# A minibinder for a type I restriction-modification specificity protein

The binder covers a largely hydrophobic surface of the target, formed by its C-terminal helix, a neighboring helical stretch and loops near its N-terminus. The target is a type I restriction-modification DNA specificity domain-containing protein from Chloroflexota, possibly just one domain of it. Nothing here is measured: structures and binding effects alike are computed predictions.

Target sequence: MSFPRYPAYKDAGVAWLGAVPEHWAFKPIKHLVSCNDEVLPETTSPDTEFRYIEISDVDETQGITNTQSVVFRDAPSRARRVVRSEDIIISTVRTYLKAIARVQPILDGAVASTGFAVLRPRSEVNGPFLAYAMRTPHFLDRVVAHSVGISYPAINASDLIGLNLPLPPLAEQRAIAAFLDAATARSDTL

Starting binder, 63 residues: MTITEKELIEIARQAQEKGIDLLEFLMQNPGAILQLSDNPDDEIELSEEEAAVIREARRIISQ

This is the structural model for those sequences.
Amino acid sequence: MSFPRYPAYKDAGVAWLGAVPEHWAFKPIKHLVSCNDEVLPETTSPDTEFRYIEISDVDETQGITNTQSVVFRDAPSRARRVVRSEDIIISTVRTYLKAIARVQPILDGAVASTGFAVLRPRSEVNGPFLAYAMRTPHFLDRVVAHSVGISYPAINASDLIGLNLPLPPLAEQRAIAAFLDAATARSDTL
Amino acid sequence: MTITEKELIEIARQAQEKGIDLLEFLMQNPGAILQLSDNPDDEIELSEEEAAVIREARRIISQ
């Protein structure tokens, strides 16, 4: 089946994409998000309880699969990055694990390891679209390819958010995200 | 234009036949989104029948 066409196309400059509509942009992630915005202060009460998300709690396909309830006095030194609903967390260490997830509303205010970059979508991007784009195999392979280190590959947050993504206009982002939601909103009640 | 279950299944089937992630397929075939709603204010609403067709599309997409 063939699809309708946009009026004009341009070379994406990326082999796997081929040609894209002329009006699409390519932008670095740093223009689409703020990064690592909230950190638990060292003056946090030792009795403060929170849910902690570490690298092993995040799966490439299922996202955040587990959390631990911890008290600040017992928390690892890495338990510092506060997440909010709709944030995207992505591991910057052991990048071959491809640990990436969108933070669900129930986890608003949880704390992620400093091994994650916490990316907070700006208003000019559709957050669900961005989360889908960052989970694509080609994007995650680029993260791995830009990682440094032999036994313990890592990417710093500034290099991660310097990577480009194809960016349709916001209306098209919403349409794509709604389509993907419908395709992936497979009820277990099927 | 609203998403019909037929359009959803056909796009997903083509992506699966090529072994390509669904979003990557849409980016390689951006005209496919012109079959979706052109109006960003349009609501996407699925009936029980449409949900059944999506369940079938999910079986085709996932292994």

Each round mutates the parent, meaning the best design so far, and is compared with it.

## Round 1: Asp21→Asn and Leu22→Gln

The predicted effect of this pair on binding is strongly favorable. The binder adopts a different pose. Its loop residue 21, previously against target Pro137, now also meets Thr136, while residue 22 in helix 2 leaves target Phe179 and Leu180 for Ala183. Shedding a charge and a hydrophobic side chain may favor the new arrangement, but their contributions cannot be separated. Both mutations are kept.

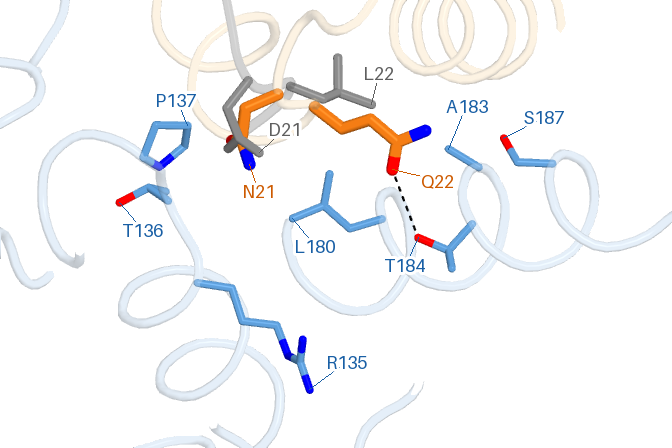
Asp21→Asn and Leu22→Gln near target Thr136, Pro137, Leu180 and Ala183, with old side chains gray, new ones orange and target residues blue. Only one of the repeated predictions is pictured each time, with dashes for its possible hydrogen bonds; the description keeps to bonds found in a majority of the models.

## Round 2: Glu5→Gln

Predicted affinity after Glu5→Gln turns out essentially unchanged. In helix 1, the glutamate only grazes target Phe179, and glutamine makes no lasting contact, so the charge seems to matter little. The parent stays.

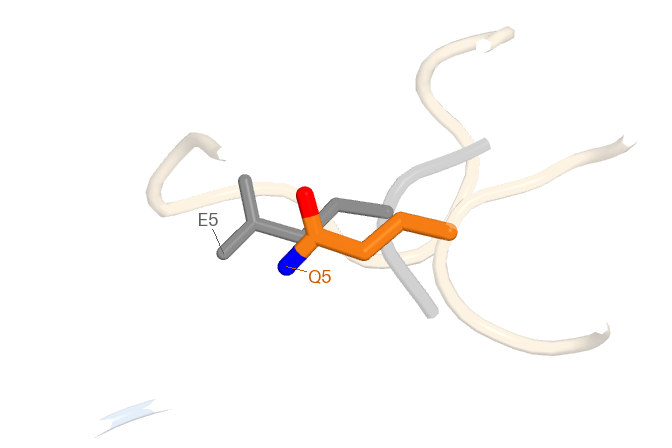
Glu5→Gln, with no target residue close enough to draw.

## Round 3: Glu5→Phe

The outcome of Glu5→Phe is a large predicted loss of binding. Yet the new ring rests on target Phe179, and binder Leu36 and Ala57 pick up target Ile176 and Phe3, respectively. These added contacts do not explain the loss. The mutation is dropped.

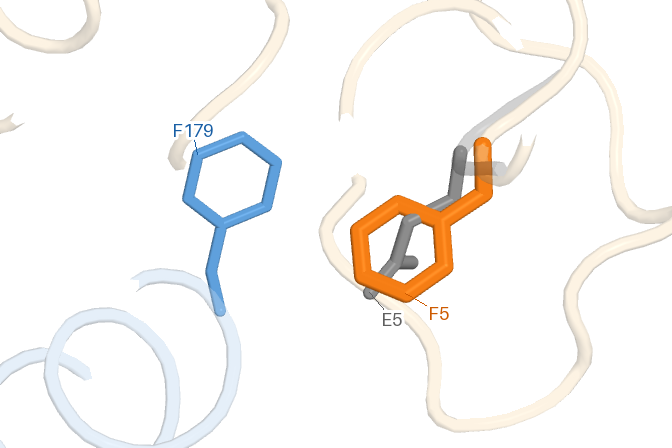
Glu5→Phe beside target Phe179.

## Round 4: Asn29→Leu

Binding after Asn29→Leu is predicted to improve. Neither side chain, in the loop between helices 2 and 3, touches the target consistently, but the pose shifts and binder Leu34 reaches target Glu172. The benefit is probably indirect, perhaps through how the loop sets helix 3. This variant becomes the parent.

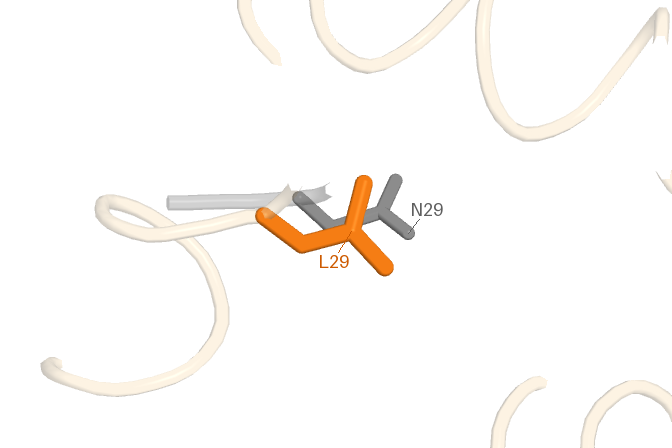
Asn29→Leu, with no target residue near enough to show.

## Round 5: Phe25→Val and Leu36→Ile

This variant's modelled grip is far looser than before, and no reliable pose emerges. In the parent, Phe25 of helix 2 has no stable target contact, while loop residue Leu36 lies on target Ala175 and Phe179. Losing the ring could disturb the binder's fold, or isoleucine's branching could spoil the loop's fit. Neither is kept.

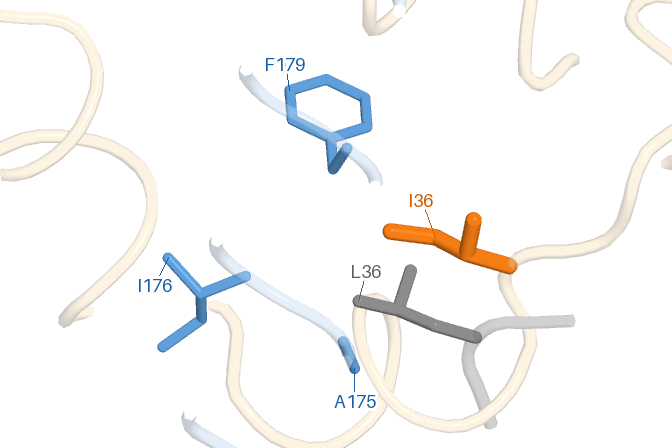
Leu36→Ile near target Ala175, Ile176 and Phe179.

## Round 6: Leu26→Tyr and Met27→Phe

The computed effect of these helix 2 mutations is strongly unfavorable, and the pose is a different one. Residue 26 keeps target Phe179 but trades Ile176 for Leu180 and Ala183. Residue 27 leaves target Tyr9, Trp24 and Pro166 for Trp16, Phe129, Tyr132, Ala133, Thr136 and Leu180. The rings may be too bulky for the parent's arrangement, so the parent stands.

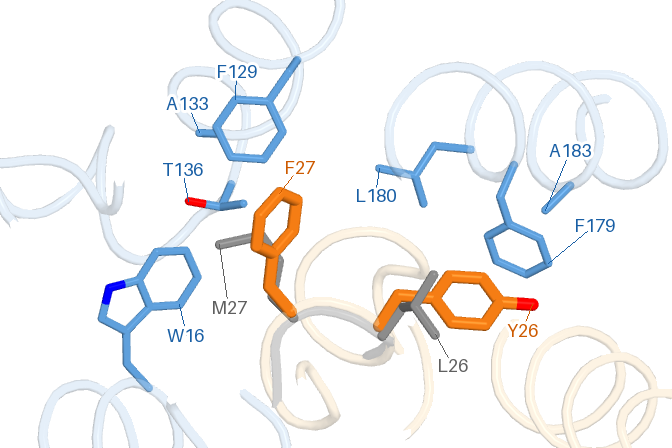
Leu26→Tyr and Met27→Phe near target Trp16, Phe129, Phe179 and Leu180, with the old binder laid onto the new pose.

## Round 7: Leu26→Val and Gln28→Asn

Predicted affinity with this pair turns out much lower. Valine holds target Phe179 but loses Ile176, while residue 28, also in helix 2, stays on target Trp16. Binder Glu24 loses its hydrogen bond to the backbone of target His138, suggesting that the shorter side chains seat the helix less well. Both are discarded.

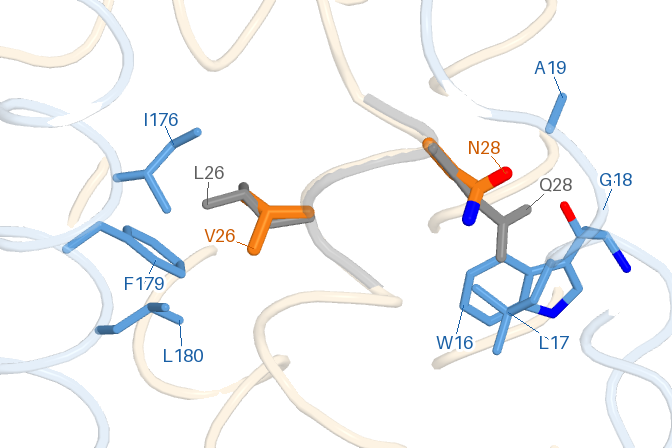
Leu26→Val and Gln28→Asn with target Trp16, Ile176, Phe179 and Leu180.

## Round 8: Leu8→Ala and Arg13→Met

These helix 1 mutations bring a large predicted loss of binding, with a shifted pose. Alanine still meets target Phe179, though with less surface to offer than leucine. Arg13 lies on target Ala183 and hydrogen-bonds to the backbone of Ala182; methionine contacts Ala183, Arg186 and Ser187 but cannot donate that bond. Either change could be responsible, and neither is retained.

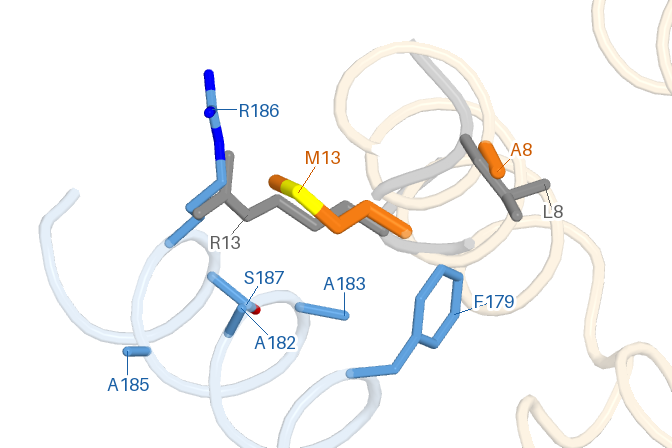
Leu8→Ala and Arg13→Met by target Phe179, Ala182, Ala183 and Arg186.

## Round 9: Leu26→Val and Ile33→Met

Modelled binding after this pair is sharply reduced. In a shifted pose, valine keeps target Ile176 and Phe179 and adds Leu180. Residue 33 in helix 3 stays on Ile176 but exchanges target Trp24 and Glu172 for Phe179. Binder Glu24 again loses its bond to target His138, and binder Arg13 comes against target Arg186, where like charges may repel. The parent is unchanged.

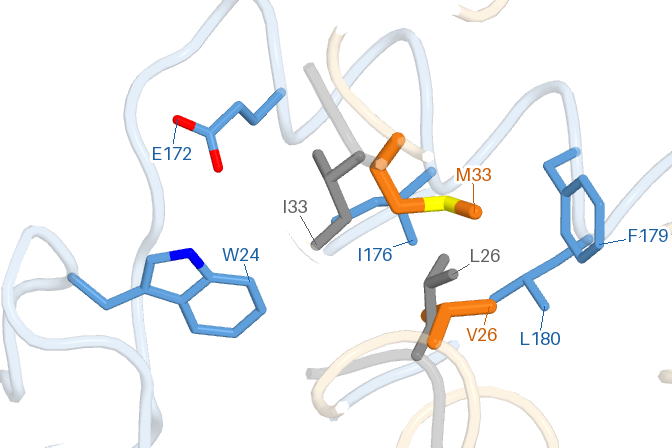
Leu26→Val and Ile33→Met among target Trp24, Glu172, Ile176 and Phe179.

## Round 10: Leu8→Ile and Ile9→Leu

The predicted grip of this variant is looser than the parent's. Residue 8 slips off target Phe179, as does binder Ala12, and residue 9 keeps Phe179 and Ala183 but loses Ala182. Binder Glu5 settles on Phe179 and Leu26 gains target Leu180, evidently without compensating. Since these side chains are isomers, shape seems to matter along helix 1. The swap is dropped.

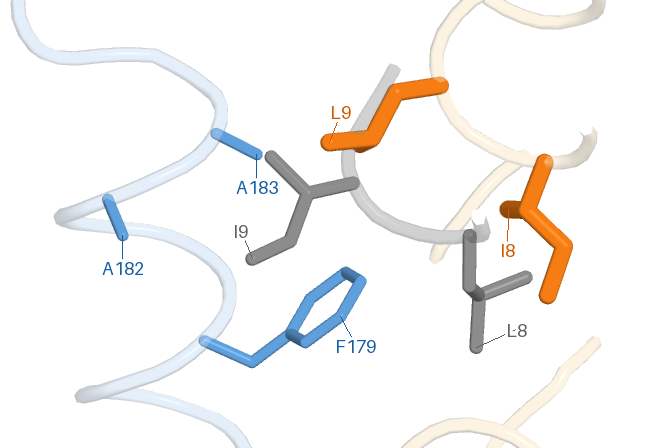
Leu8→Ile and Ile9→Leu against target Phe179, Ala182 and Ala183.

## Round 11: Leu26→Lys

Leu26→Lys has a strongly unfavorable predicted effect and yields no dependable pose. The leucine sits against target Ile176 and Phe179, where burying a charged amine would probably be costly. Leucine stays.

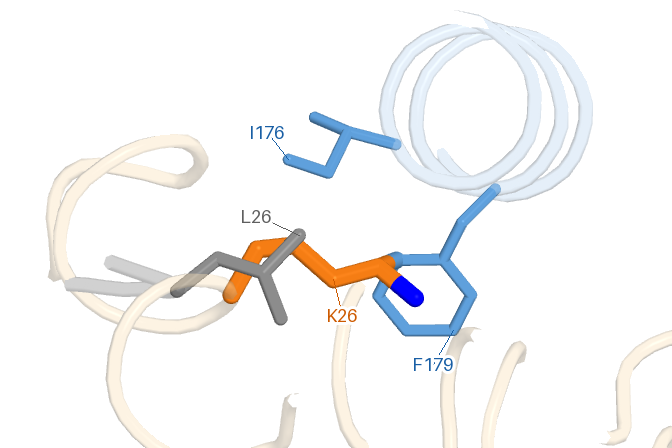
Leu26→Lys beside target Ile176 and Phe179.

## Round 12: Leu8→Met and Leu26→Ser

Computed affinity turns out far lower, and the binder cannot be placed with confidence. Both leucines normally meet target Phe179, and Leu26 also covers Ile176. A small, polar serine would plausibly leave that patch unfilled, though methionine may share the blame. Neither is carried forward.

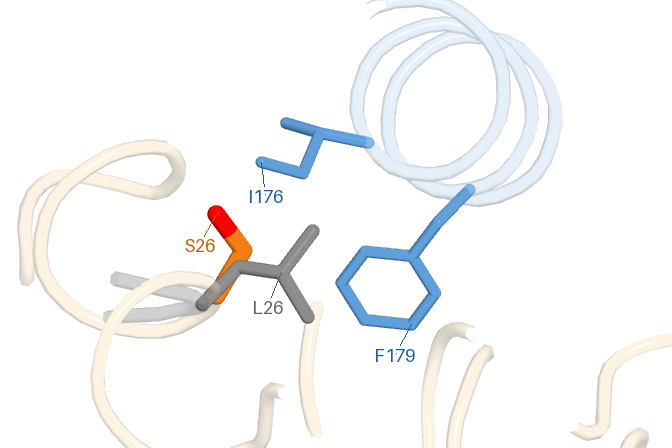
Leu26→Ser beside target Ile176 and Phe179.

## Round 13: Ala15→Leu and Gln28→Ala

The outcome of this pair is a predicted gain in binding. Residue 15 in helix 1, previously without a stable contact, now brushes target Trp16, and residue 28 remains on that ring. Binder Met27 gains target Pro21 and binder Ile60 gains Val14, while binder Ile33 loses target Trp24. A less polar surface may let the target's N-terminal loop settle closer, although neither mutation is tested alone. Both enter the parent.

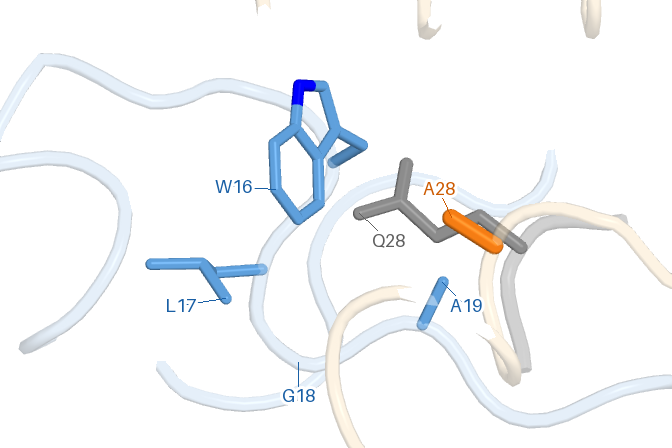
Gln28→Ala near target Trp16, Leu17, Gly18 and Ala19.

## Round 14: Leu8→Met and Leu26→Asp

Binding after these mutations is predicted to be greatly reduced, with no credible pose. The parent's Leu8 rests on target Phe179, and its Leu26 spans Ile176, Phe179 and Leu180. A carboxylate is probably ill suited to that hydrophobic patch, but methionine's share again remains unknown. The parent stands.

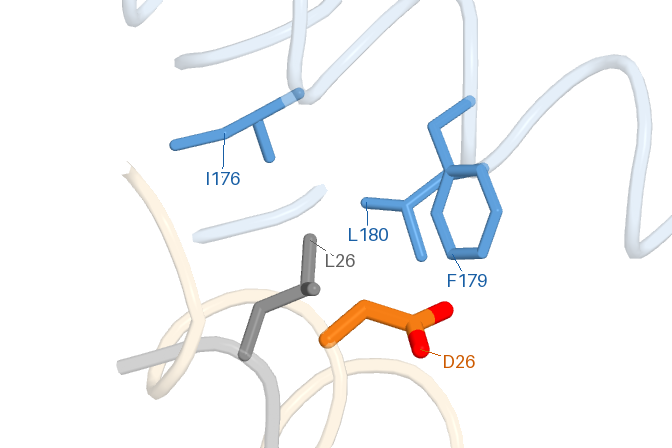
Leu26→Asp by target Ile176, Phe179 and Leu180.

## Round 15: Leu36→Val

The Leu36→Val variant's predicted grip is much looser than before. Valine keeps target Phe179 but no longer reaches Ala175. Together with the isoleucine variant in round 5, this suggests the loop prefers leucine's shape to a β-branched side chain. Leucine is retained.

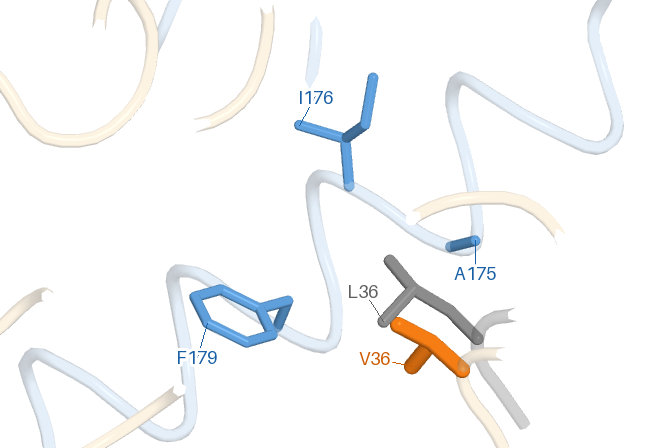
Leu36→Val near target Ala175, Ile176 and Phe179.

## Round 16: Glu5→Arg and Ala12→Arg

The predicted effect of this pair is strongly unfavorable. Both arginines lie on target Phe179, with Arg12 also reaching Ala183, and binder Gln22 gains target Leu180. However, binder Ile9 loses target Ala182, and binder Arg13 loses both Ala183 and its hydrogen bond to Ala182. The added bulk may lever helix 1 away. Neither mutation is kept.

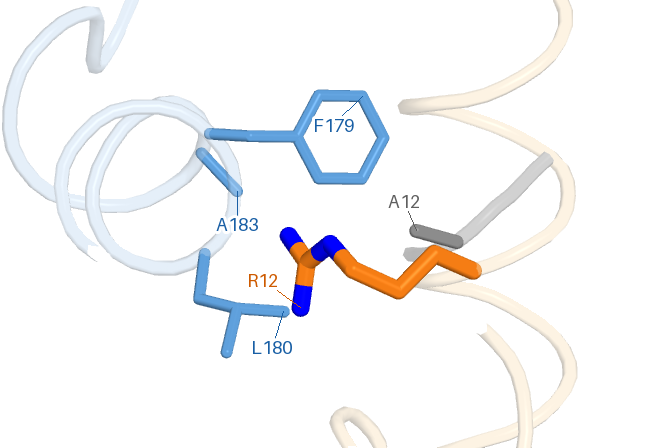
Ala12→Arg near target Phe179, Leu180 and Ala183.

## What the target wants

The best design is that of round 13, carrying Ala15→Leu, Asp21→Asn, Leu22→Gln, Gln28→Ala and Asn29→Leu. It is predicted to bind far better than the starting design, and its interface is modelled with confidence.

Final binder: MTITEKELIEIARQLQEKGINQLEFLMALPGAILQLSDNPDDEIELSEEEAAVIREARRIISQ

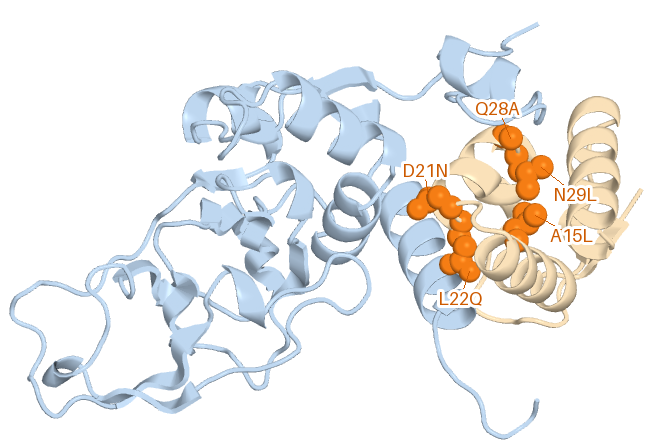
The final complex, with the target pale blue, the binder pale orange and side chains that differ from the start as orange spheres.

The predictions favor closely fitted aliphatic side chains along the target's C-terminal helix. Binder Leu8, Ile9, Ala12, Leu26 and Leu36 surround target Phe179, and binder Ile33 lies on Glu172 and Ile176. Every variant replacing Leu26 scores as a much weaker binder in the models, though only lysine is tested alone.

Nearby, binder Leu23 covers target Phe129, Tyr132 and Ala133, and Met27 meets target Pro21, Trp24 and Pro166. Target Trp16 is enclosed by binder Ile20, Phe25, Ala28 and Val53, and hydrogen-bonds to binder Glu56. Other polar anchors worth preserving are binder Arg13, bonded to the backbone of target Ala182, and binder Glu24, bonded to target Tyr9 and the His138 backbone.

At the margins, the models favor binder Asn21 with Gln22, Leu15 with Ala28, and leucine at 29. They argue against charged or polar residues at 26, paired aromatics at 26 and 27, valine at 36, and extra bulk on helix 1 facing target Phe179, even when that bulk adds contacts.